Engineer: The target is a transglycosylase from Eubacteriales: MEKKFNEEVYRNGSEVVCDACGSVIKHINVKARIIARQAEGFNVTEQYFACQECGKKYTVMIVDHEMQFLIQKRQQVERQIKLHRQIRSRAQTIQRLVTKIEKIKKQQEERMIMLKEQYKEEIES

The starting minibinder is: KKKIVVIFEDEDEDGIRESAEKALKAKKKSDDDDELEIEFIIRFPGKKGTTIRLSEFRRFLDAWMLYVNLNDPDDVLTVVKEFYKEFKEFAESQ

Predicted complex (target, then binder):
Amino acid sequence: MEKKFNEEVYRNGSEVVCDACGSVIKHINVKARIIARQAEGFNVTEQYFACQECGKKYTVMIVDHEMQFLIQKRQQVERQIKLHRQIRSRAQTIQRLVTKIEKIKKQQEERMIMLKEQYKEEIES
Amino acid sequence: KKKIVVIFEDEDEDGIRESAEKALKAKKKSDDDDELEIEFIIRFPGKKGTTIRLSEFRRFLDAWMLYVNLNDPDDVLTVVKEFYKEFKEFAESQ
Repeated sequence: MEKKFNEEVYRNGSEVVCDACGSVIKHINVKARIIARQAEGFNVTEQYFACQECGKKYTVMIVDHEMQFLIQKRQQVERQIKLHRQIRSRAQTIQRLVTKIEKIKKQQEERMIMLKEQYKEEIES
Repeated sequence: KKKIVVIFEDEDEDGIRESAEKALKAKKKSDDDDELEIEFIIRFPGKKGTTIRLSEFRRFLDAWMLYVNLNDPDDVLTVVKEFYKEFKEFAESQ
């Protein structure tokens, strides 16, 4: 009884649907696999999920050595922003770090486009 | 199997941090690193009948690369808040 009352907590006003089969999706299982190896033993990994009804695959991210560096750099800047807010640094100092985050996000987006093309055959297999 | 559960609803920051802490503890107990499961429960304050394609939702998951590499629940909270902000802005623009 109480579980059925809680089912209405999840609003039905918006739905996420599969592009191919139209099924309404409630759960997404993101998986990772190695799709290539770079020099010096670095792995290239694909993070993806698939529609549970029809199997259509959706690539979330491809992580090579440079992408991992961008991720780590972004995390470092985010921690700096948190520290500067705690010690009440000037807004100008915080704004420069926020701008740096946006630059890194753009770099990640540009790299993602390149990686999707570079590994097109691997991610489609 | 590792399972990281992220729930997008009207939880406060403490609720999101607690969910992240539970997921990270489950990750540490598992010796199996070859499979990662993430569960999204979407609460969407938009228009009735609004439909989001899974390919559009996918674009907002890039914050999970940050999460996979995090060991601090406060950093996970930051990533979740950024994801929610971007997704909400997209949904409201539809």

Analyst: Every structure and outcome here is a prediction, with no measured affinity behind it.

Engineer: The first candidate makes the binder changes Ile38→Phe/Arg43→Gly/Tyr67→Arg. Ile38 and Arg43 only graze the target, and Tyr67 has no lasting contact. Can this be regarded as beneficial?

Analyst: Yes, it is predicted to be beneficial, and it becomes the incumbent. Phe38 pairs its backbone with target Val30. Arg67 forms a salt bridge with target Glu78, which may offset lying against the like-charged Arg74. Either gain could be responsible.

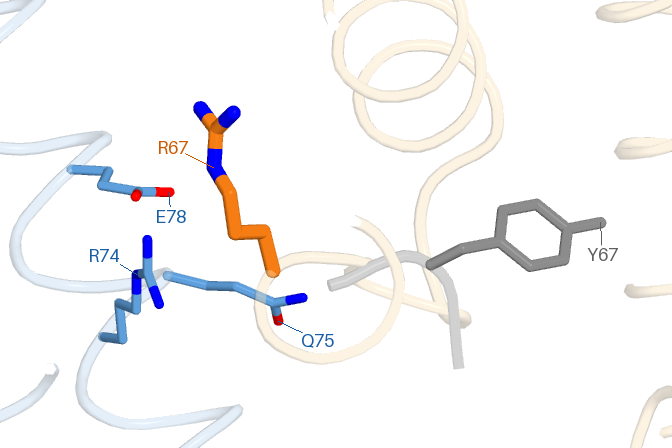
Tyr67→Arg beside target Arg74, Gln75 and Glu78, with the old side chain gray, the new one orange and target residues blue. Only one of the repeated predictions is pictured each time, with dashes for its possible hydrogen bonds; some don't hold up in repeat predictions, and the text doesn't count them.

Engineer: Next is Thr51→Glu/Leu61→Phe. Thr51 touches target Val17, and Leu61 target Phe49 and Val60. How does binding change?

Analyst: Predicted binding erodes sharply. Glu51 keeps its contact but sits near target Glu15, where the two acids probably repel. The bulkier Phe61 trades target Phe49 for Val30.

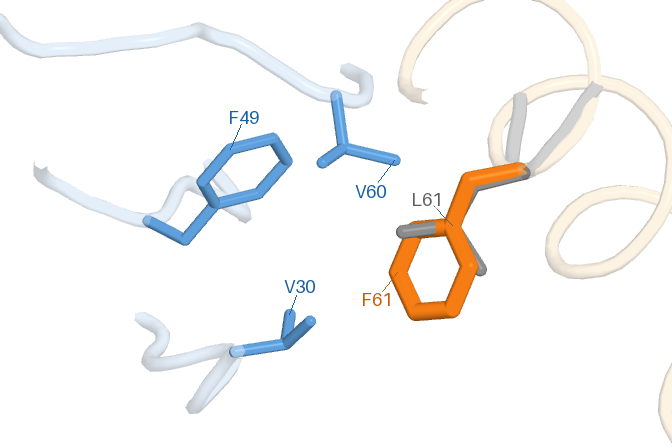
Leu61→Phe with target Val30, Phe49 and Val60.

Engineer: In Phe38→Tyr/Gly43→Gln/Arg58→Gln, the best-connected old residue is Arg58, against target Phe49, Thr59 and Val60. Weaker than the incumbent, or stronger?

Analyst: Weaker, by prediction. Tyr38 and Gln43 add packing on target Val30 and Val9, but Gln58 no longer reaches target Val60, a loss that may outweigh them.

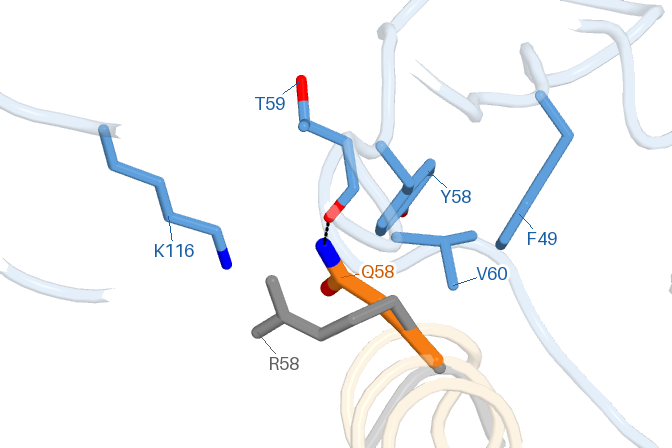
Arg58→Gln with target Phe49, Tyr58, Thr59 and Val60.

Engineer: Take Glu35→Gln/Thr50→Ile. Glu35 rests on target Ala32 and Thr45, while Thr50 pairs with the backbone of target Glu15. Up, down or flat?

Analyst: Down, as modelled. Gln35 loses target Thr45. Ile50 keeps its pairing, but binder Ile42 loses a backbone bond to target Lys26, so the larger side chain may disturb the nearby loop.

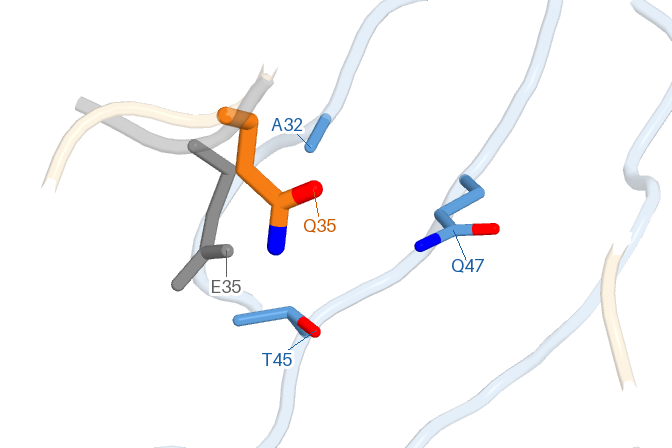
Glu35→Gln with target Ala32, Thr45 and Gln47.

Engineer: Glu35→Leu/Asp62→Arg replaces that same glutamate, plus a helix residue that only brushes target Val60, Met61 and Lys116. Is binding unchanged?

Analyst: No, predicted binding goes up, and both changes carry forward. Leu35 lies against target Ala32 and Arg33. Arg62 hydrogen-bonds to the backbone of target Thr59 and Val60. Its reach plausibly pays for bringing a positive charge near target Lys116.

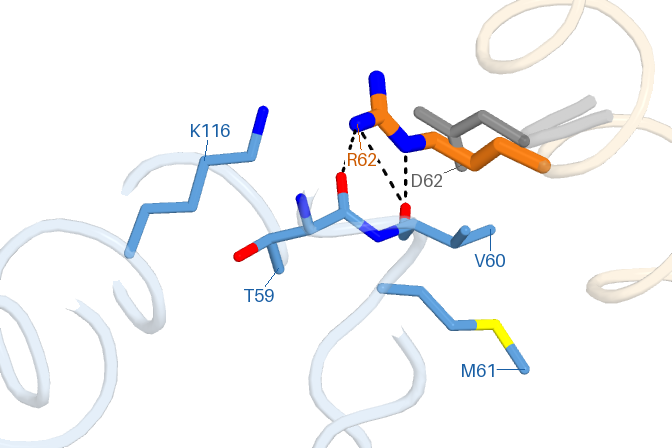
Asp62→Arg with target Thr59, Val60, Met61 and Lys116.

Engineer: Consider Phe38→Gln/Ile42→Leu. Phe38 leans on target Val30, and Ile42 on target Lys26 and Ile28. Harmful or helpful?

Analyst: Harmful, the prediction says. Both positions keep their backbone pairing, and Leu42 reaches target Val16. However, polar Gln38 stops packing against target Val30, and binder Phe57 and Phe87 lose hydrophobic contacts, which may explain the decline.

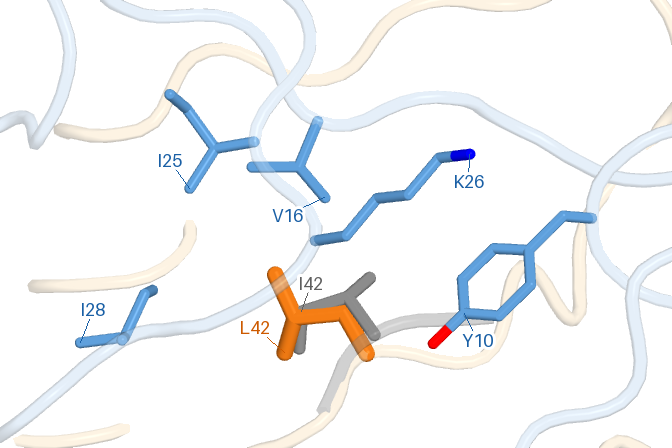
Ile42→Leu with target Tyr10, Val16, Lys26 and Ile28.

Engineer: Now Ile41→Met/Lys47→Ala/Leu66→Lys. Ile41 touches target Phe5, Tyr10 and His27, Lys47 very little, and Leu66 target Met61, Met67, Ile71 and Gln108. Is this beneficial?

Analyst: No, it is computed to be inconsequential, so the incumbent stays. Met41 loses target Tyr10, and Lys66 loses target Met67 and Ile71. Ala47 settles against target Gly13 and Ser14, perhaps compensating.

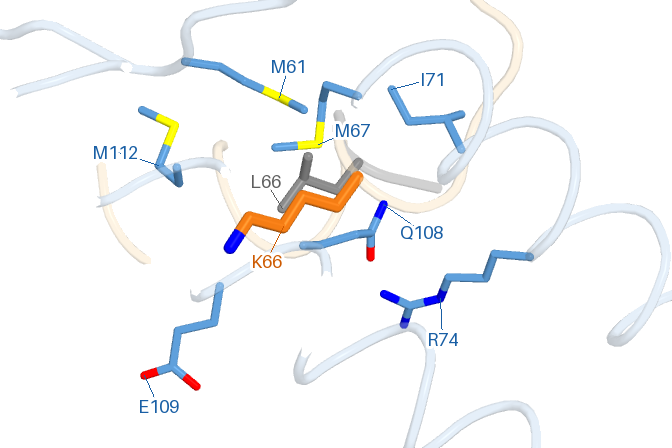
Leu66→Lys with target Met61, Met67, Ile71 and Gln108.

Engineer: Phe38→Met/Ile42→Trp/Arg58→Val alters the partners of target Val30, Lys26 and Val60, respectively. What happens to binding?

Analyst: Predicted binding stays about as it is, and the changes are not kept. Met38 pairs with target Ile28 instead, Trp42 moves to target Tyr10, and Val58 holds target Phe49 and Tyr58 without Val60. New contacts from binder Leu35 may balance the losses.

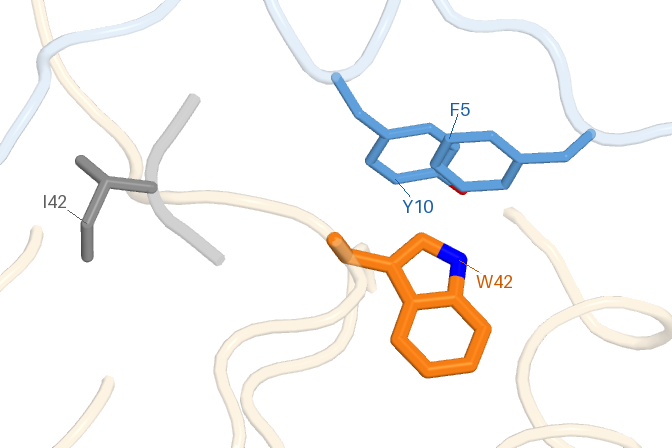
Ile42→Trp with target Phe5 and Tyr10.

Engineer: In Phe44→Leu/Thr50→Ser/Thr51→Lys, the first two old residues bond to the backbone of target Ser14 and Glu15, and Thr51 touches target Val17. Weaker or stronger?

Analyst: Stronger is the expectation, and this becomes the incumbent. Leu44 and Ser50 nestle against target Ser14, while Lys51 forms a salt bridge with target Glu15. Charge complementarity would fit both this gain and the earlier drop with Glu51, though neither change comes alone.

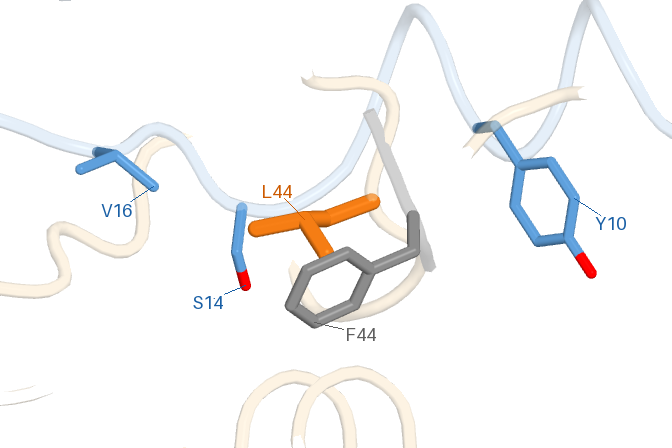
Phe44→Leu with target Tyr10, Ser14 and Val16.

Engineer: Next, Glu39→Asn/Arg53→Thr/Asn71→Asp. Glu39 hydrogen-bonds to target His27, Arg53 lies against target Asp19, and Asn71 has no regular partner. Up, down or flat?

Analyst: Down, by prediction. The shorter Asn39 loses the hydrogen bond. Thr53 still touches target Asp19 but offers that acid no positive charge. Either could contribute.

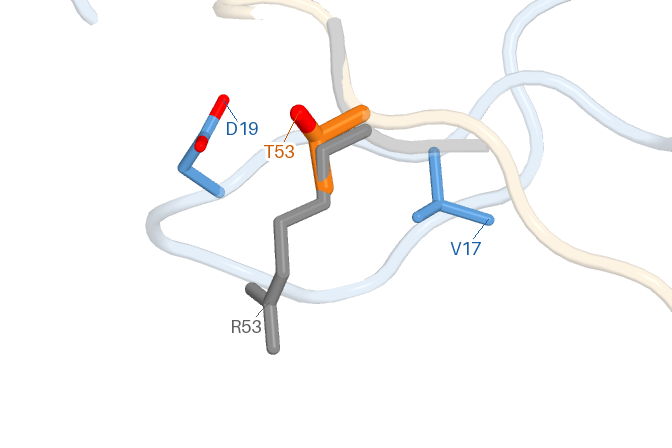
Arg53→Thr with target Val17 and Asp19.

Engineer: What of Lys3→Tyr/Leu54→Gln/Arg58→Asp? Lys3 is peripheral, Leu54 sits among target Val16, Cys18, Ile25, Ile28, Phe49 and Tyr58, and Arg58 covers target Phe49, Tyr58 and Val60. Is binding unchanged?

Analyst: No, modelled binding falls steeply. Gln54 loses target Val16 and Ile28, and Asp58 hardly reaches the surface. Polar groups are probably poor substitutes for hydrocarbon packing on this hydrophobic patch.

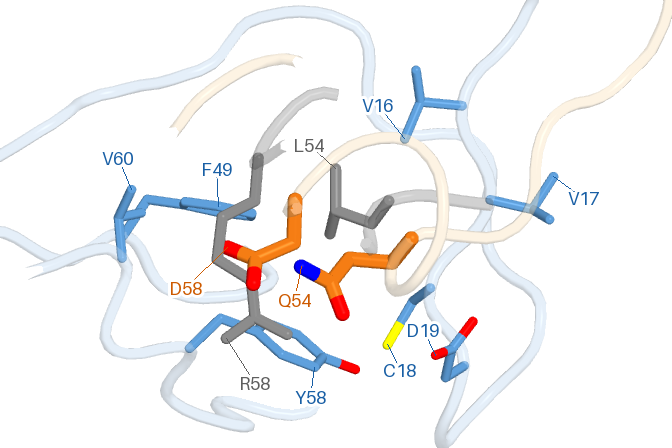
Leu54→Gln/Arg58→Asp with target Val16, Cys18, Phe49, Tyr58 and Val60.

Engineer: In Glu11→Met/Asp31→Gly/Leu77→Ala, only Asp31 starts with a firm contact, a salt bridge to target Arg37. Harmful or helpful?

Analyst: Neither; it is predicted to be roughly neutral, and the incumbent remains. None of the new residues holds the target, which suggests that this loop's salt bridge is dispensable.

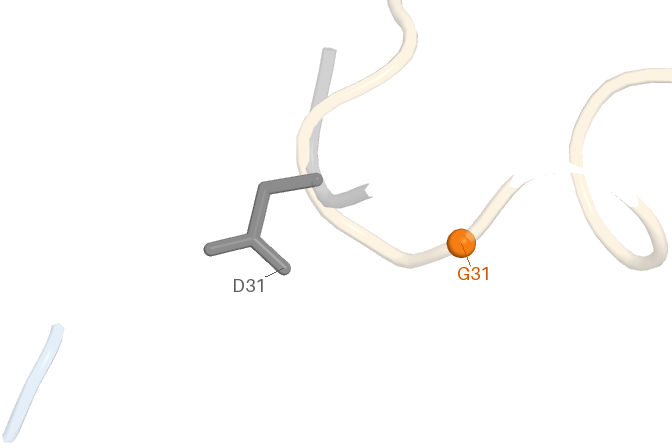
Asp31→Gly, with no target residue near enough to draw.

Engineer: Arg53→Thr/Phe90→Thr replaces the arginine beside target Asp19 and a helix residue with no stable target contact. Is that beneficial?

Analyst: No, it is predicted to be strongly detrimental. Thr53 again keeps the contact without the charge, and binder Leu44 and Pro45 let go of target Ser14. Phe90 may support the binder's own fold, but the contacts do not explain so large a drop.

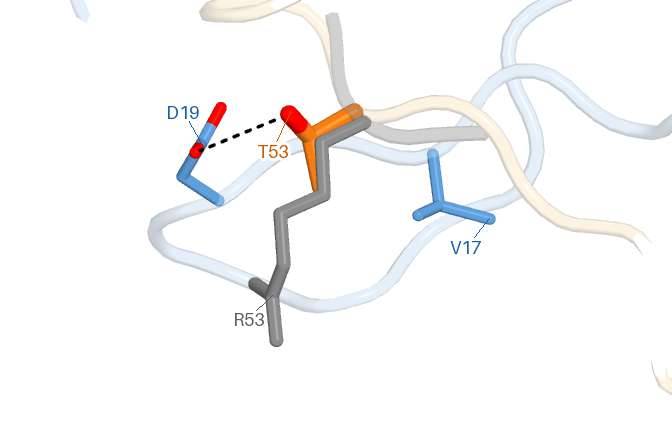
Arg53→Thr beside target Val17 and Asp19.

Engineer: Arg58→Met/Leu61→Val/Leu66→Tyr runs along the binder helix facing target Val30, Phe49, Tyr58, Val60, Met61 and Met112. Briefly, what does it do?

Analyst: It greatly erodes computed binding. Met58 loses target Tyr58, the shorter Val61 loses target Val30, and Tyr66 loses target Met112. Shape seems to matter here as well as hydrophobicity.

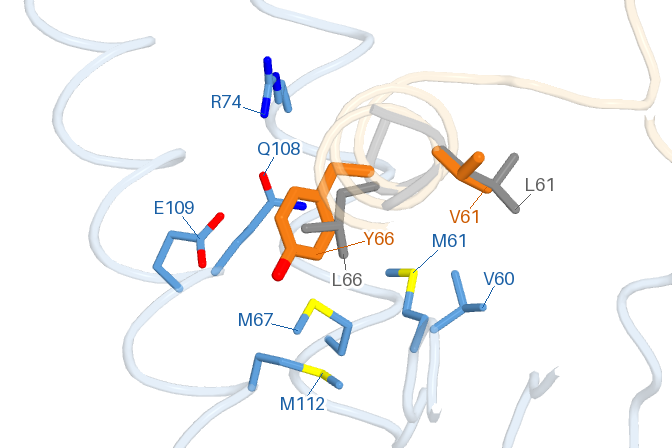
Leu61→Val/Leu66→Tyr with target Val60, Met61, Met67, Gln108 and Met112.

Engineer: In Glu11→Leu/Phe40→Arg/Gly46→Ala, the two loop residues only skim the target, while Phe40 pairs with target Ile28 and covers Val30. Weaker or stronger?

Analyst: Much weaker, as modelled. The binder shifts, with Arg40 pairing with target Val30 and hydrogen-bonding to Gln47. The aromatic ring may help keep the paired strands in register.

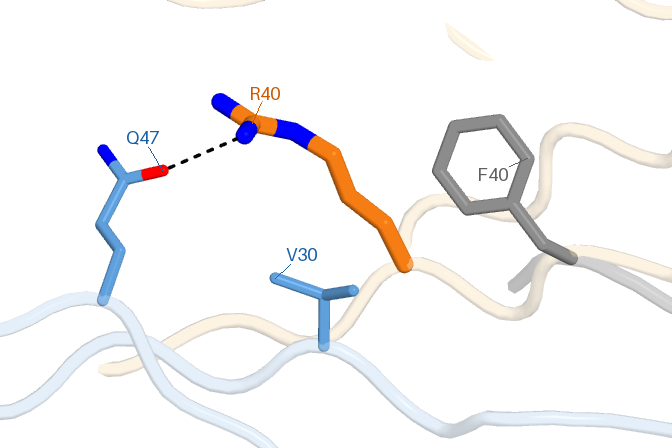
Phe40→Arg with target Val30 and Gln47.

Engineer: Take Asp32→Leu/Ser50→Met/Ala91→Gly. Asp32 grazes target Arg33 and Ile34, while Ser50 and Ala91 both meet target Ser14. Up, down or flat?

Analyst: Far down, in the prediction. Met50 retains the serine's contacts, but Gly91 loses its bond to target Ser14. Glycine may loosen the helix and methionine may crowd the loop, though the contacts establish neither.

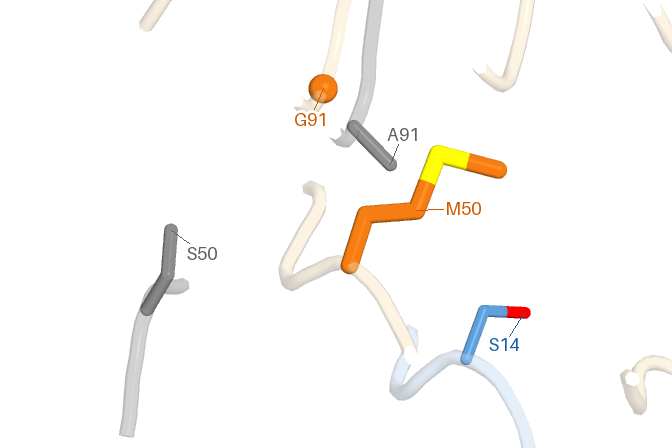
Ser50→Met/Ala91→Gly with target Ser14.

Engineer: Now Ile42→Gln/Arg53→Phe/Met65→Leu. Ile42 touches target Val16, Lys26 and Ile28, Arg53 target Asp19, and Met65 target Gln47 and Met61. Is binding unchanged?

Analyst: No, predicted binding goes down, and the binder repositions. Gln42 disengages and Leu65 loses target Gln47, although Phe53 adds target Val17. Losing a hydrophobic anchor at binder position 42 is one plausible cause.

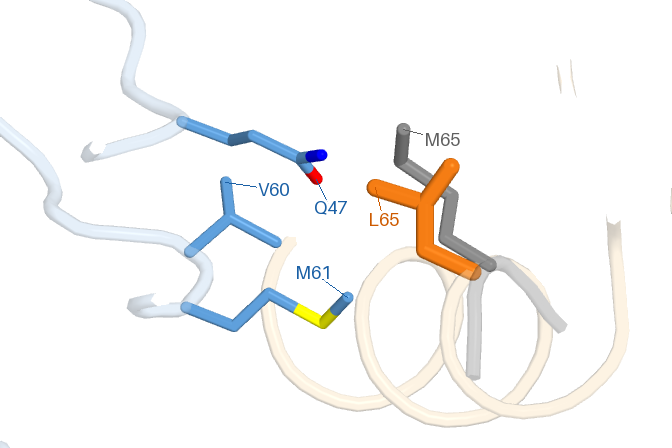
Met65→Leu with target Gln47, Val60 and Met61.

Engineer: Phe8→Val/Glu39→Asn/Lys47→Glu changes two marginal loop residues and the partner of target His27. Harmful or helpful?

Analyst: Harmful, as computed. Asn39 bonds to target Asn29 instead, and binder Lys1 and Glu37 release target Ala32. Both candidates with Asn39 lose the bond to target His27, hinting that glutamate's reach or charge matters.

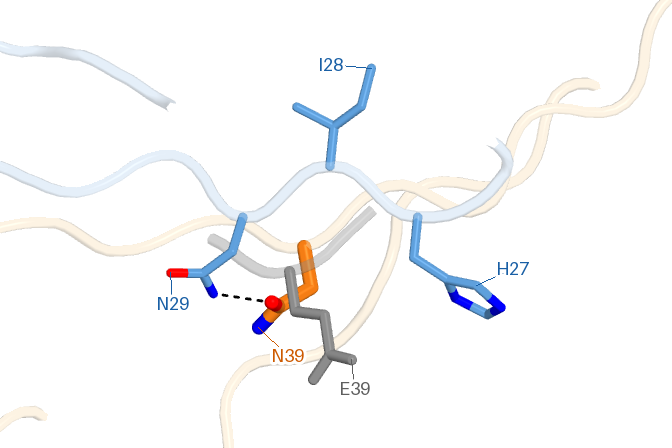
Glu39→Asn with target His27, Ile28 and Asn29.

Engineer: Which design comes out best?

Analyst: The one combining Ile38→Phe/Arg43→Gly/Tyr67→Arg, Glu35→Leu/Asp62→Arg and Phe44→Leu/Thr50→Ser/Thr51→Lys. It is predicted to bind far better than the start, with a confidently modelled interface: KKKIVVIFEDEDEDGIRESAEKALKAKKKSDDDDLLEFEFIIGLPGKKGSKIRLSEFRRFLRAWMLRVNLNDPDDVLTVVKEFYKEFKEFAESQ

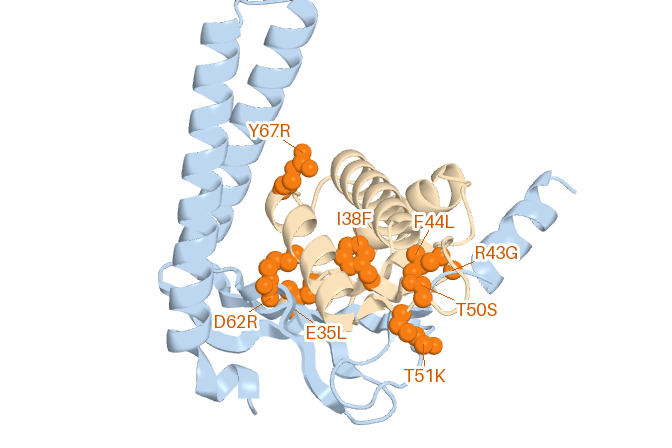
The final complex, with the target pale blue, the binder pale orange and side chains that differ from the start as orange spheres.

Engineer: What does this target want from a binder?

Analyst: The predictions favor backbone pairing along two target stretches: binder positions 38 to 42 against target Lys26 to Val30, and binder positions 50 to 54 against target Glu15 to Val17. They favor hydrophobic side chains at binder Phe40, Ile42, Leu54 and Leu61, covering target Val16, Ile28, Val30, Phe49 and Val60, with Leu35 and Phe38 alongside.

Around that core, they favor positive residues at binder positions 51, 53 and 67, facing target Glu15, Asp19 and Glu78. The binder also does well with Arg62 reaching the target backbone, Glu39 beside target His27, and a small residue at 50. Arginine suits binder position 58, although valine is tolerated in one combination.

Because every candidate bundles changes, these preferences are inferences. The predictions argue against acids at binder positions 51 and 58, polar replacements at 40, 42 and 54, bulk at 50, and resizing Leu61. They also counsel care with binder Phe90 and Ala91, which may support the fold behind the interface.